Mutational analysis of a minibinder against a Domibacillus single-stranded DNA-binding protein

The surface covered by the binder comprised a short helix of the Domibacillus single-stranded DNA-binding protein, the exposed edge of a neighbouring strand and, in the starting model, part of the C-terminal tail. All structures and binding outcomes described here came from computation, not from experiment.

Target sequence: MINQVTLVGRLTKHPEVKHTADGTPLLQTTIAVSRPYRNAKGETDTDFIYCSVWGRLAETAAKYSEKGSLVAVLGMIQTRNYKDSNGKTVYVTEVLVQTIRFLSKKHQETETKEVPEFIQTVPLI

Starting sequence of the 84-residue minibinder: GDPEFAEALARALEEVERLLEELGGEIEAVELKQLSDNATRITVVFRLNGRPLAFTFEARNAEQIRIAAEQIKRFIRREYRANQ

Co-folded model of the target and the binder:
Amino acid sequence: MINQVTLVGRLTKHPEVKHTADGTPLLQTTIAVSRPYRNAKGETDTDFIYCSVWGRLAETAAKYSEKGSLVAVLGMIQTRNYKDSNGKTVYVTEVLVQTIRFLSKKHQETETKEVPEFIQTVPLI
Amino acid sequence: GDPEFAEALARALEEVERLLEELGGEIEAVELKQLSDNATRITVVFRLNGRPLAFTFEARNAEQIRIAAEQIKRFIRREYRANQ
Repeated sequence: MINQVTLVGRLTKHPEVKHTADGTPLLQTTIAVSRPYRNAKGETDTDFIYCSVWGRLAETAAKYSEKGSLVAVLGMIQTRNYKDSNGKTVYVTEVLVQTIRFLSKKHQETETKEVPEFIQTVPLI
Repeated sequence: GDPEFAEALARALEEVERLLEELGGEIEAVELKQLSDNATRITVVFRLNGRPLAFTFEARNAEQIRIAAEQIKRFIRREYRANQ
């Protein structure tokens, strides 16, 4: 099966970690992704993509980010549903985040296209 | 646990950022990838002497992050001296 999403955008609010009934950390946030073109009014439309981050990744991402942080996200699309107060089924589509990359504020106007010269890896102990 | 891991990583990144600023560099990106329930891959992309460089490590606990932080700082100092 193939289910992969890559997004670059900005966090719409300050990240807050919640915990499920069994204690699992969960970060639910929305990433604002600008479209690459202007609409008929000359304005740039924005898509707001719902993302979920679980466990250790949720805690670490929340510590390193804030409202407006520029991020690249790799994950997969998931769907879920629930019943609202009127008994209607509501369907939600979200991105389950596996990888998150935080980009420096200094680079939001200038994108680095160079490959790093040196990479050092420290194996797990 | 996990709160200690996140705190250790935040502190490690602050230390690296301060060292880079002292040497005229900067962090350009930080990447976090969940490898398993208890293992995370961290990549720090930075610029030093106009060169883009990267350091990647994997960690299961806060102590491994602290060890990696010292290794990253040594790598940065070595790269800085090599390009003077």

The binder's first helix lay against the target helix, from Arg56 to Tyr64, and its first strand paired with the target backbone from Gln98 to Ser104. Its third strand ran along the tail. In each round, mutations were made in the best binder so far, termed the parent sequence, and judged against it.

(1) A6L was strongly disfavored by the calculation. Ala6, in the binder's first helix, had rested against target Lys63, whereas the leucine variant could not be placed reliably on the target. The helices may have been too close for the larger side chain.

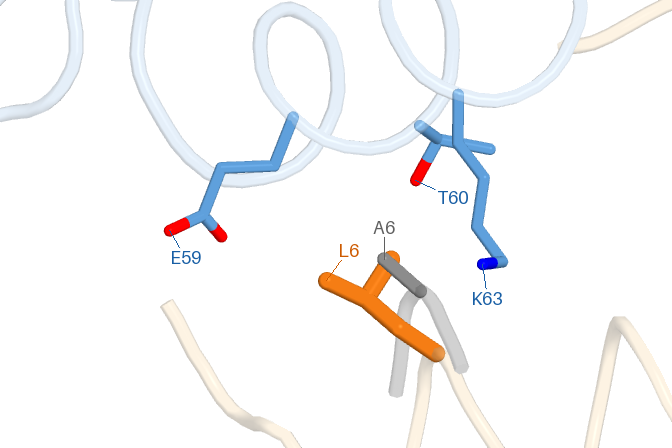
A6L (old side chain gray, new one orange) beside target Glu59, Thr60 and Lys63 (blue). Throughout, dashed lines are the polar contacts of just the one model drawn; the text counts only contacts that most of the models share.

(2) L9V was predicted to boost binding and entered the parent sequence. Both residues packed from the first helix onto target Thr60, and binder Glu26 gained contact with target His107. The shorter side chain perhaps let the helices settle together more comfortably.

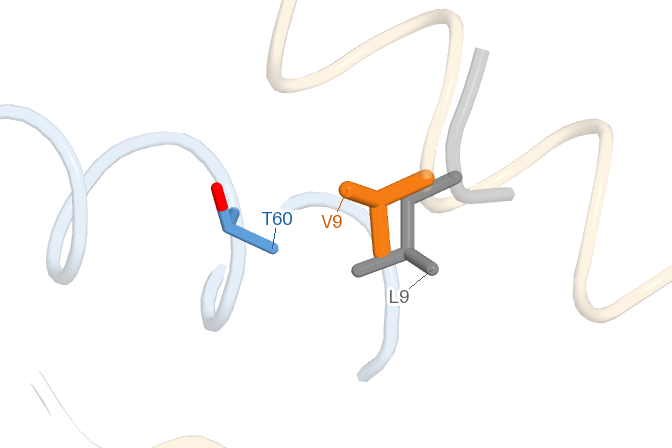
L9V beside target Thr60.

(3) With F5M, E31D and K33E together, predicted affinity was far lower. Binder Phe5, in the first helix, had lain against target Arg56; on the first strand, Glu31 had touched target Thr99 and Arg101, and Lys33 had touched Thr99. No dependable complex emerged, and no single mutation could be blamed.

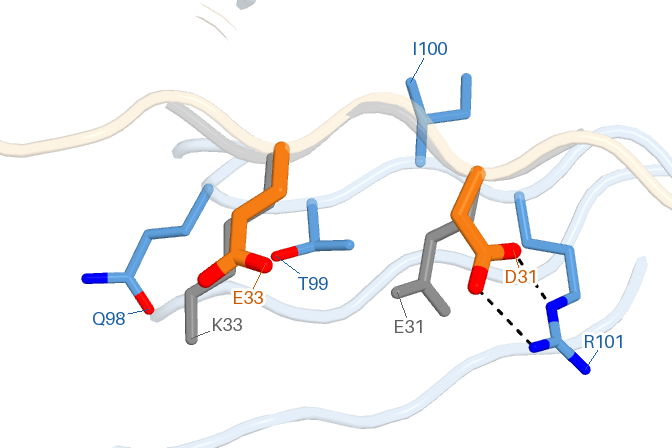
E31D and K33E with target Gln98, Thr99, Ile100 and Arg101.

(4) E31Q alone was predicted to impair binding severely. The packing of binder Glu31 on target Thr99 and Arg101 gave way to an uncertain binding mode. Because glutamine preserves size but removes charge, attraction to the arginine probably mattered.

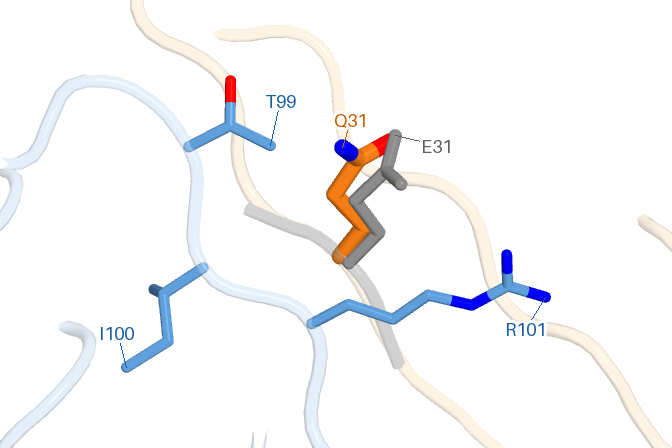
E31Q, overlaid on the earlier design's pose, with target Thr99, Ile100 and Arg101.

(5) Predicted affinity was higher with P3K, which was carried forward. Pro3, near the start of the binder's first helix, had only grazed target Glu59, whereas lysine packed against it. Binder Asp2 gained packing on target Pro25, Arg56 and Glu59, although binder Glu7 lost its salt bridge to target Lys63. A positive charge beside the glutamate plausibly helped.

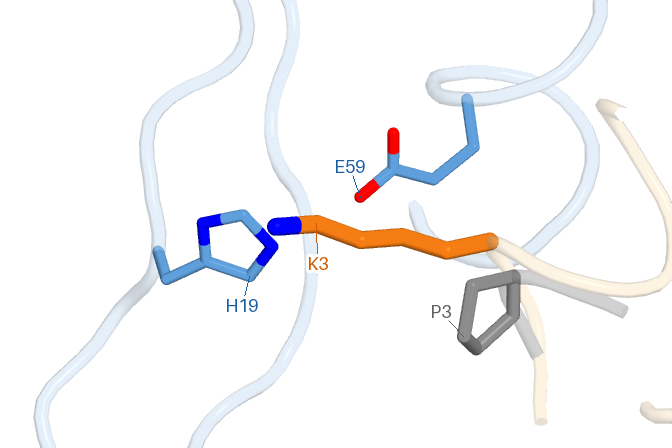
P3K with target His19 and Glu59.

(6) L53M left predicted affinity essentially unchanged and was not retained. Leu53, on the binder's third strand, had brushed target Pro116 and Phe118, and methionine made no persistent contact, so there was apparently little to lose.

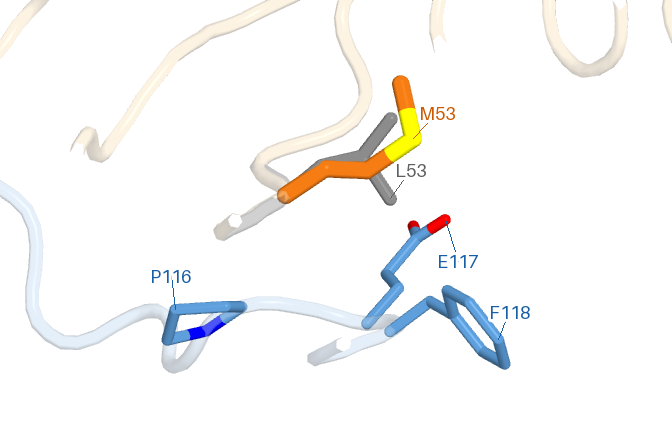
L53M near target Pro116, Glu117 and Phe118.

(7) The combination of A6Q, L32Y and A39I was predicted to diminish binding greatly. Binder Gln6 exchanged alanine's packing on target Glu59 and Thr60 for hydrogen bonds to Thr60 and Lys63. On the first strand, Leu32 had nestled among target Leu57, Thr60, Ala61, Ile100 and Phe102; tyrosine kept the backbone pairing and reached Tyr64, but no longer packed on Leu57, Ala61 or Ile100. Binder Ile39, on the second strand, packed on target Leu124. A poorer fit in the hydrophobic pocket was one possible cause.

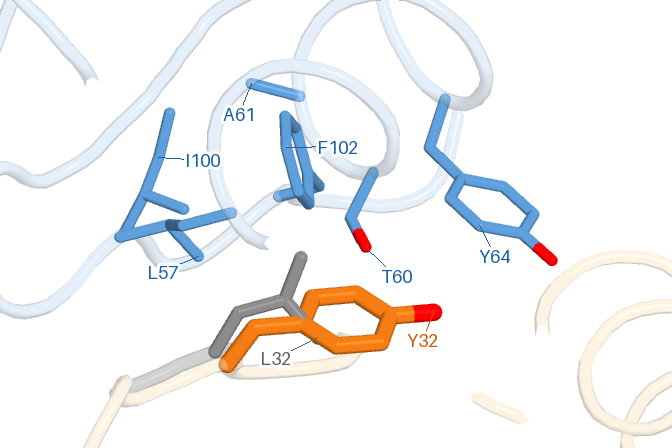
L32Y among target Leu57, Thr60, Ala61, Tyr64, Ile100 and Phe102.

(8) F5Q, E28L and F55M were, as a set, heavily disfavored by the calculation. In the parent sequence, Phe5 had covered target Arg56, first-strand Glu28 had paired with the backbone of target Ser104, and third-strand Phe55 had lain on target Gln120 and Val122. The variant had no well-defined position, leaving the cause unresolved.

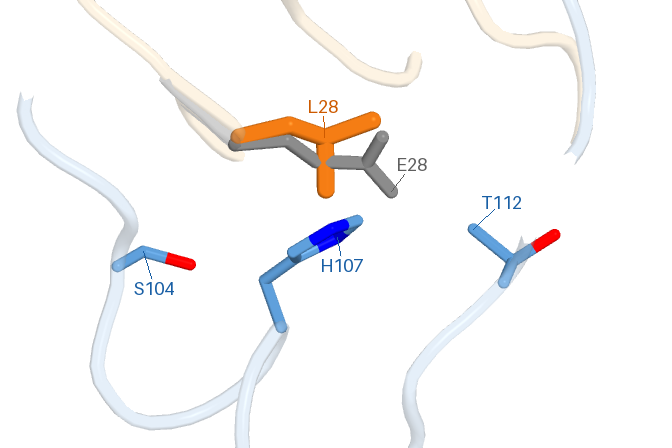
E28L, superimposed on the earlier design's pose, with target Ser104, His107 and Thr112.

(9) Predicted affinity was much lower with A6T, V30M and R51K. Binder Thr6 kept alanine's contact with target Glu59 but lost Thr60, and binder Asp2 and Lys3 both left Glu59. First-strand Met30 added packing on target Phe102 to valine's contact with Tyr64, while third-strand Lys51 preserved the salt bridge to target Glu117. The losses clustered in the first helix, suggesting that it had been displaced.

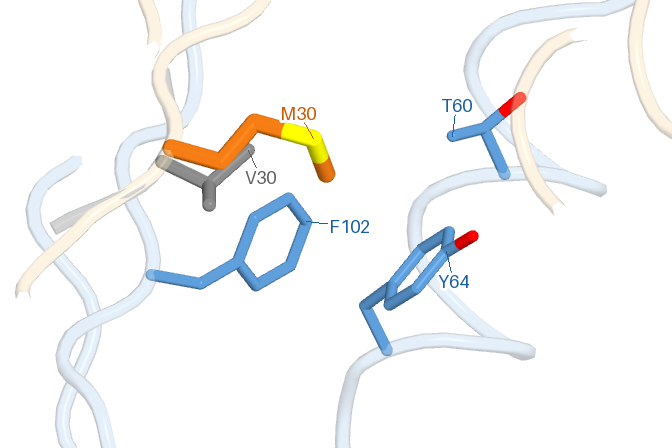
V30M with target Thr60, Tyr64 and Phe102.

(10) Q34A, N38F and A54E were jointly predicted to improve binding, and all three joined the parent sequence. First-strand Ala34 lost glutamine's hydrogen bond to target Leu57 but still packed there and paired with Gln98. In the following loop, Phe38 retained the backbone hydrogen bond to target Arg56. Third-strand Glu54 gave up alanine's contacts with target Pro116 and Phe118, and the binder shifted, also losing contacts with target Pro25, Glu114 and Val122. These losses did not explain the gain, but suggested that the tail contacts were dispensable.

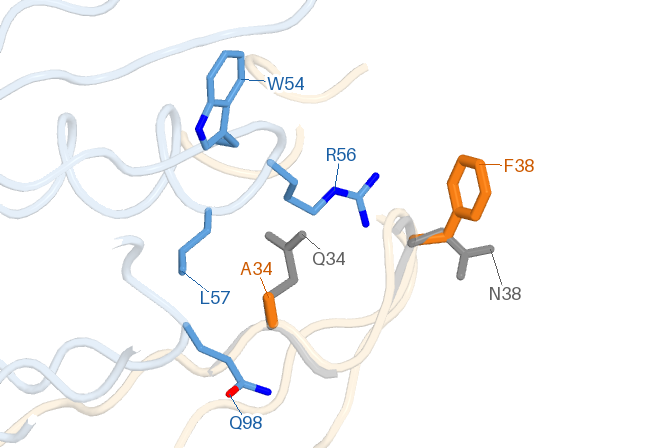
Q34A and N38F with target Trp54, Arg56, Leu57 and Gln98.

(11) P52Y made no appreciable difference to predicted binding and was set aside. Although the binder moved, neither residue at this third-strand position maintained contact with the target.

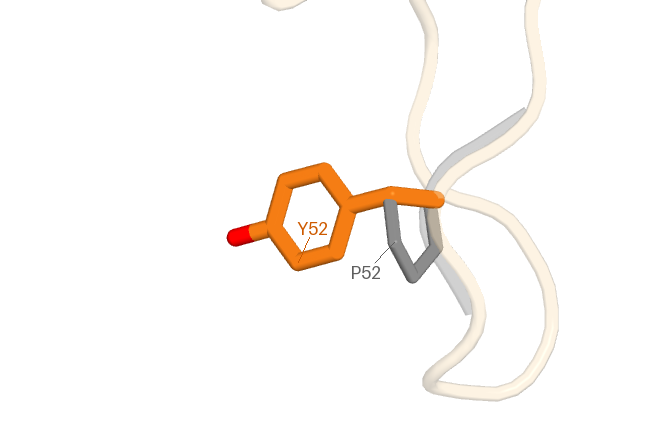
P52Y, with no target residue near enough to be drawn.

(12) Predicted affinity was about the same with K33A, so the lysine stayed. Alanine still touched target Thr99; binder Ala34 gained a hydrogen bond to target Gln98, while binder Leu32 lost contact with target Leu57. Neither the length nor the charge of the lysine seemed necessary.

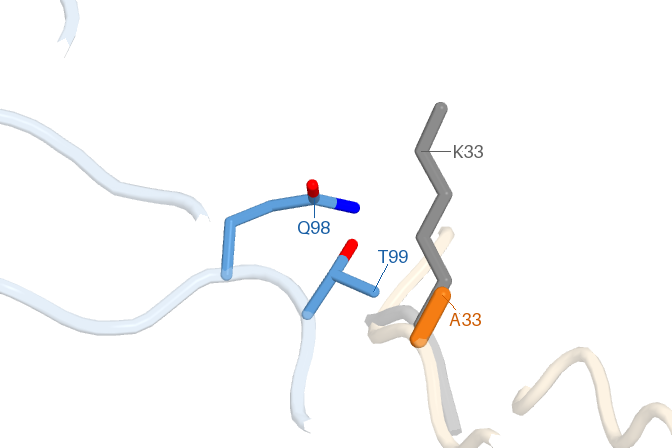
K33A beside target Gln98 and Thr99.

(13) E26A, E31F and D37E together were predicted to impair binding sharply. First-strand Glu26 had been in only marginal contact with target Lys106 and His107, as had loop residue Asp37 with target Arg56. Binder Glu31, however, had formed a salt bridge with target Arg101. No reliable complex was obtained, and round 4 made loss of that glutamate the likeliest cause.

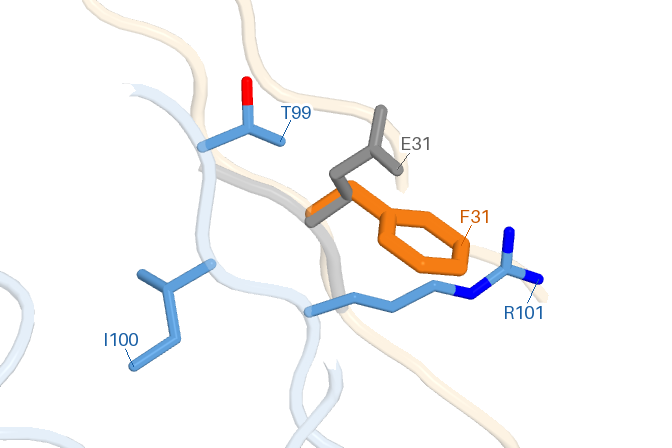
E31F, overlaid on the earlier design's pose, with target Thr99, Ile100 and Arg101.

(14) The calculation strongly disfavored A6K, L32F and K33N in combination. Binder Lys6 formed a salt bridge with target Glu59 but lost alanine's packing on Thr60 and Lys63, and binder Asn33 hydrogen-bonded to target Thr99. Binder Phe32, like the earlier tyrosine, reached target Tyr64 and lost Leu57 and Ala61. The new polar bonds apparently did not offset the altered packing, although positions 6 and 32 had again changed together.

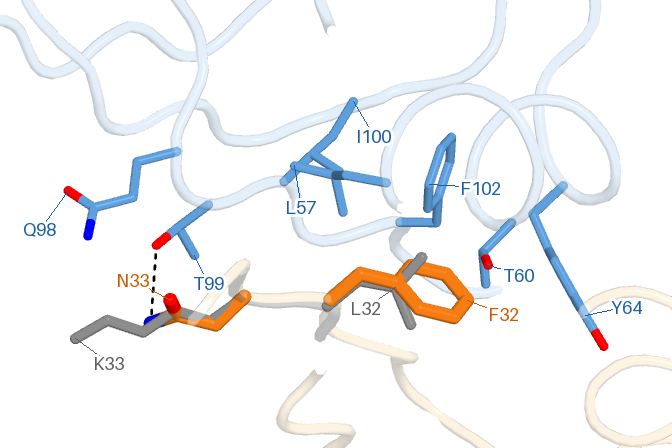
L32F and K33N with target Leu57, Thr60, Tyr64, Gln98, Thr99, Ile100 and Phe102.

(15) E7R was roughly neutral for predicted binding and was not kept. Both side chains at this first-helix position merely skimmed target Lys63, which may explain why charge reversal was tolerated. New contacts elsewhere, with target His107 and Glu117, brought no net benefit.

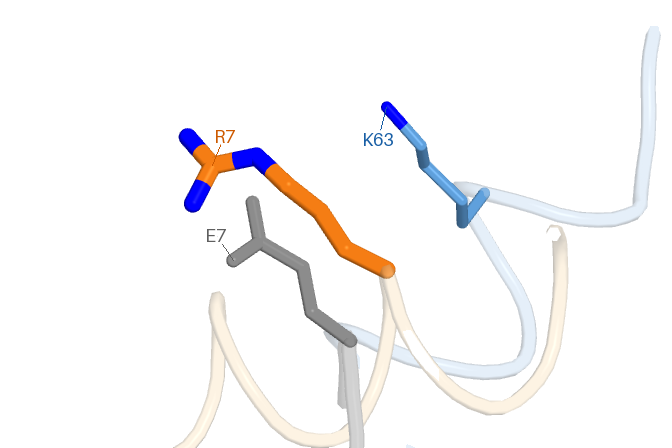
E7R near target Lys63.

(16) A6V was predicted to diminish binding. Valine touched target Glu59, Thr60 and Lys63 as alanine had, but the binder shifted and its Asp2 lost packing on target Arg56 and Glu59. Salt bridges to the tail did not compensate. As in round 1, extra bulk between the helices seemed poorly accommodated.

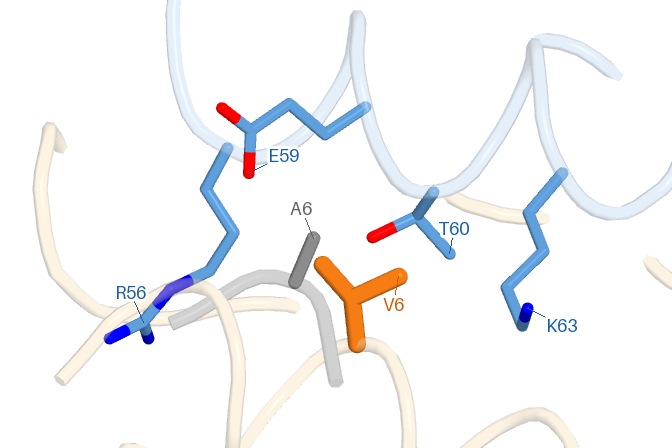
A6V with target Arg56, Glu59, Thr60 and Lys63.

(17) With E28Y, K33E and D37V, predicted affinity was lower. Binder Tyr28 kept the backbone pairing with target Ser104 and binder Glu33 still touched target Thr99, while binder Val37 lost a slight contact with target Arg56. The binder moved and its Glu31 lost the salt bridge to target Arg101, a plausible cost that could not be traced to one mutation.

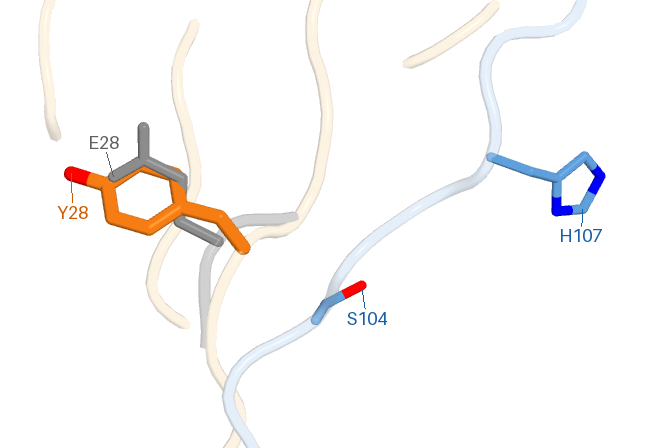
E28Y beside target Ser104 and His107.

(18) The set F5N, L13M and K33M was disfavored by the calculation. Binder Asn5 and Met33 maintained contact with target Arg56 and Thr99, respectively. In the first helix, however, Met13 scarcely reached target Tyr64, on which leucine had packed, and Val9 lost target Thr60. Looser packing between the helices may have been responsible.

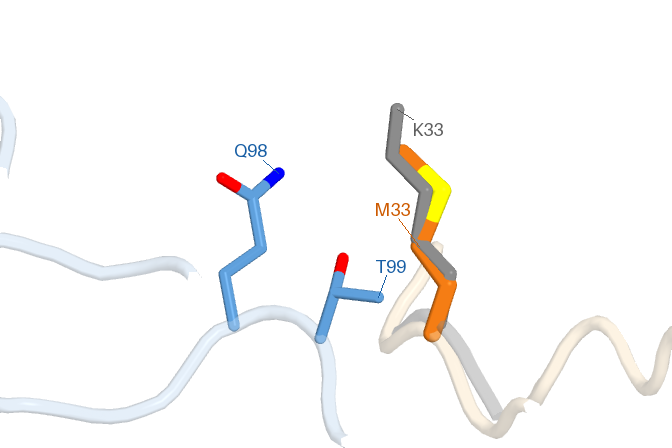
K33M beside target Gln98 and Thr99.

The best design was therefore that of round 10, carrying P3K, L9V, Q34A, N38F and A54E. Its predicted affinity was far higher than at the start, and its interface was modelled with confidence.

Final sequence: GDKEFAEAVARALEEVERLLEELGGEIEAVELKALSDFATRITVVFRLNGRPLEFTFEARNAEQIRIAAEQIKRFIRREYRANQ

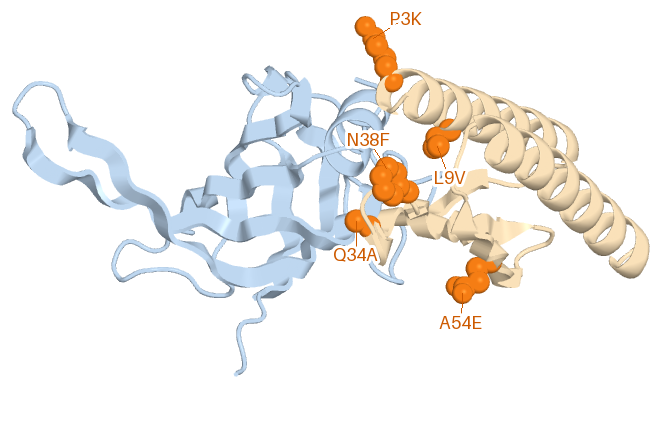
The final complex, with the target in pale blue, the binder in pale orange and side chains that differ from the start as orange spheres.

Overall, the predictions favored a binder that paired its first strand with the target backbone at Gln98, Ile100, Phe102 and Ser104. On that strand they favored glutamate at position 31, facing target Arg101, and leucine at position 32, in the pocket formed by target Leu57, Thr60, Ala61, Ile100 and Phe102. In the first helix they favored lysine at position 3, near target Glu59, and compact residues against the target helix: alanine at 6 and valine at 9. Binder Phe5 on target Arg56, and binder Leu13 and Val30 on target Tyr64, completed the packing, although none was tested alone.

Binder positions 7, 33, 52 and 53 tolerated the single mutations tried, and the final interface lacked steady contacts with the distal tail. The predictions argued most clearly against enlarging Ala6 or replacing Glu31, and more tentatively against an aromatic residue at position 32, which was tested only alongside other mutations.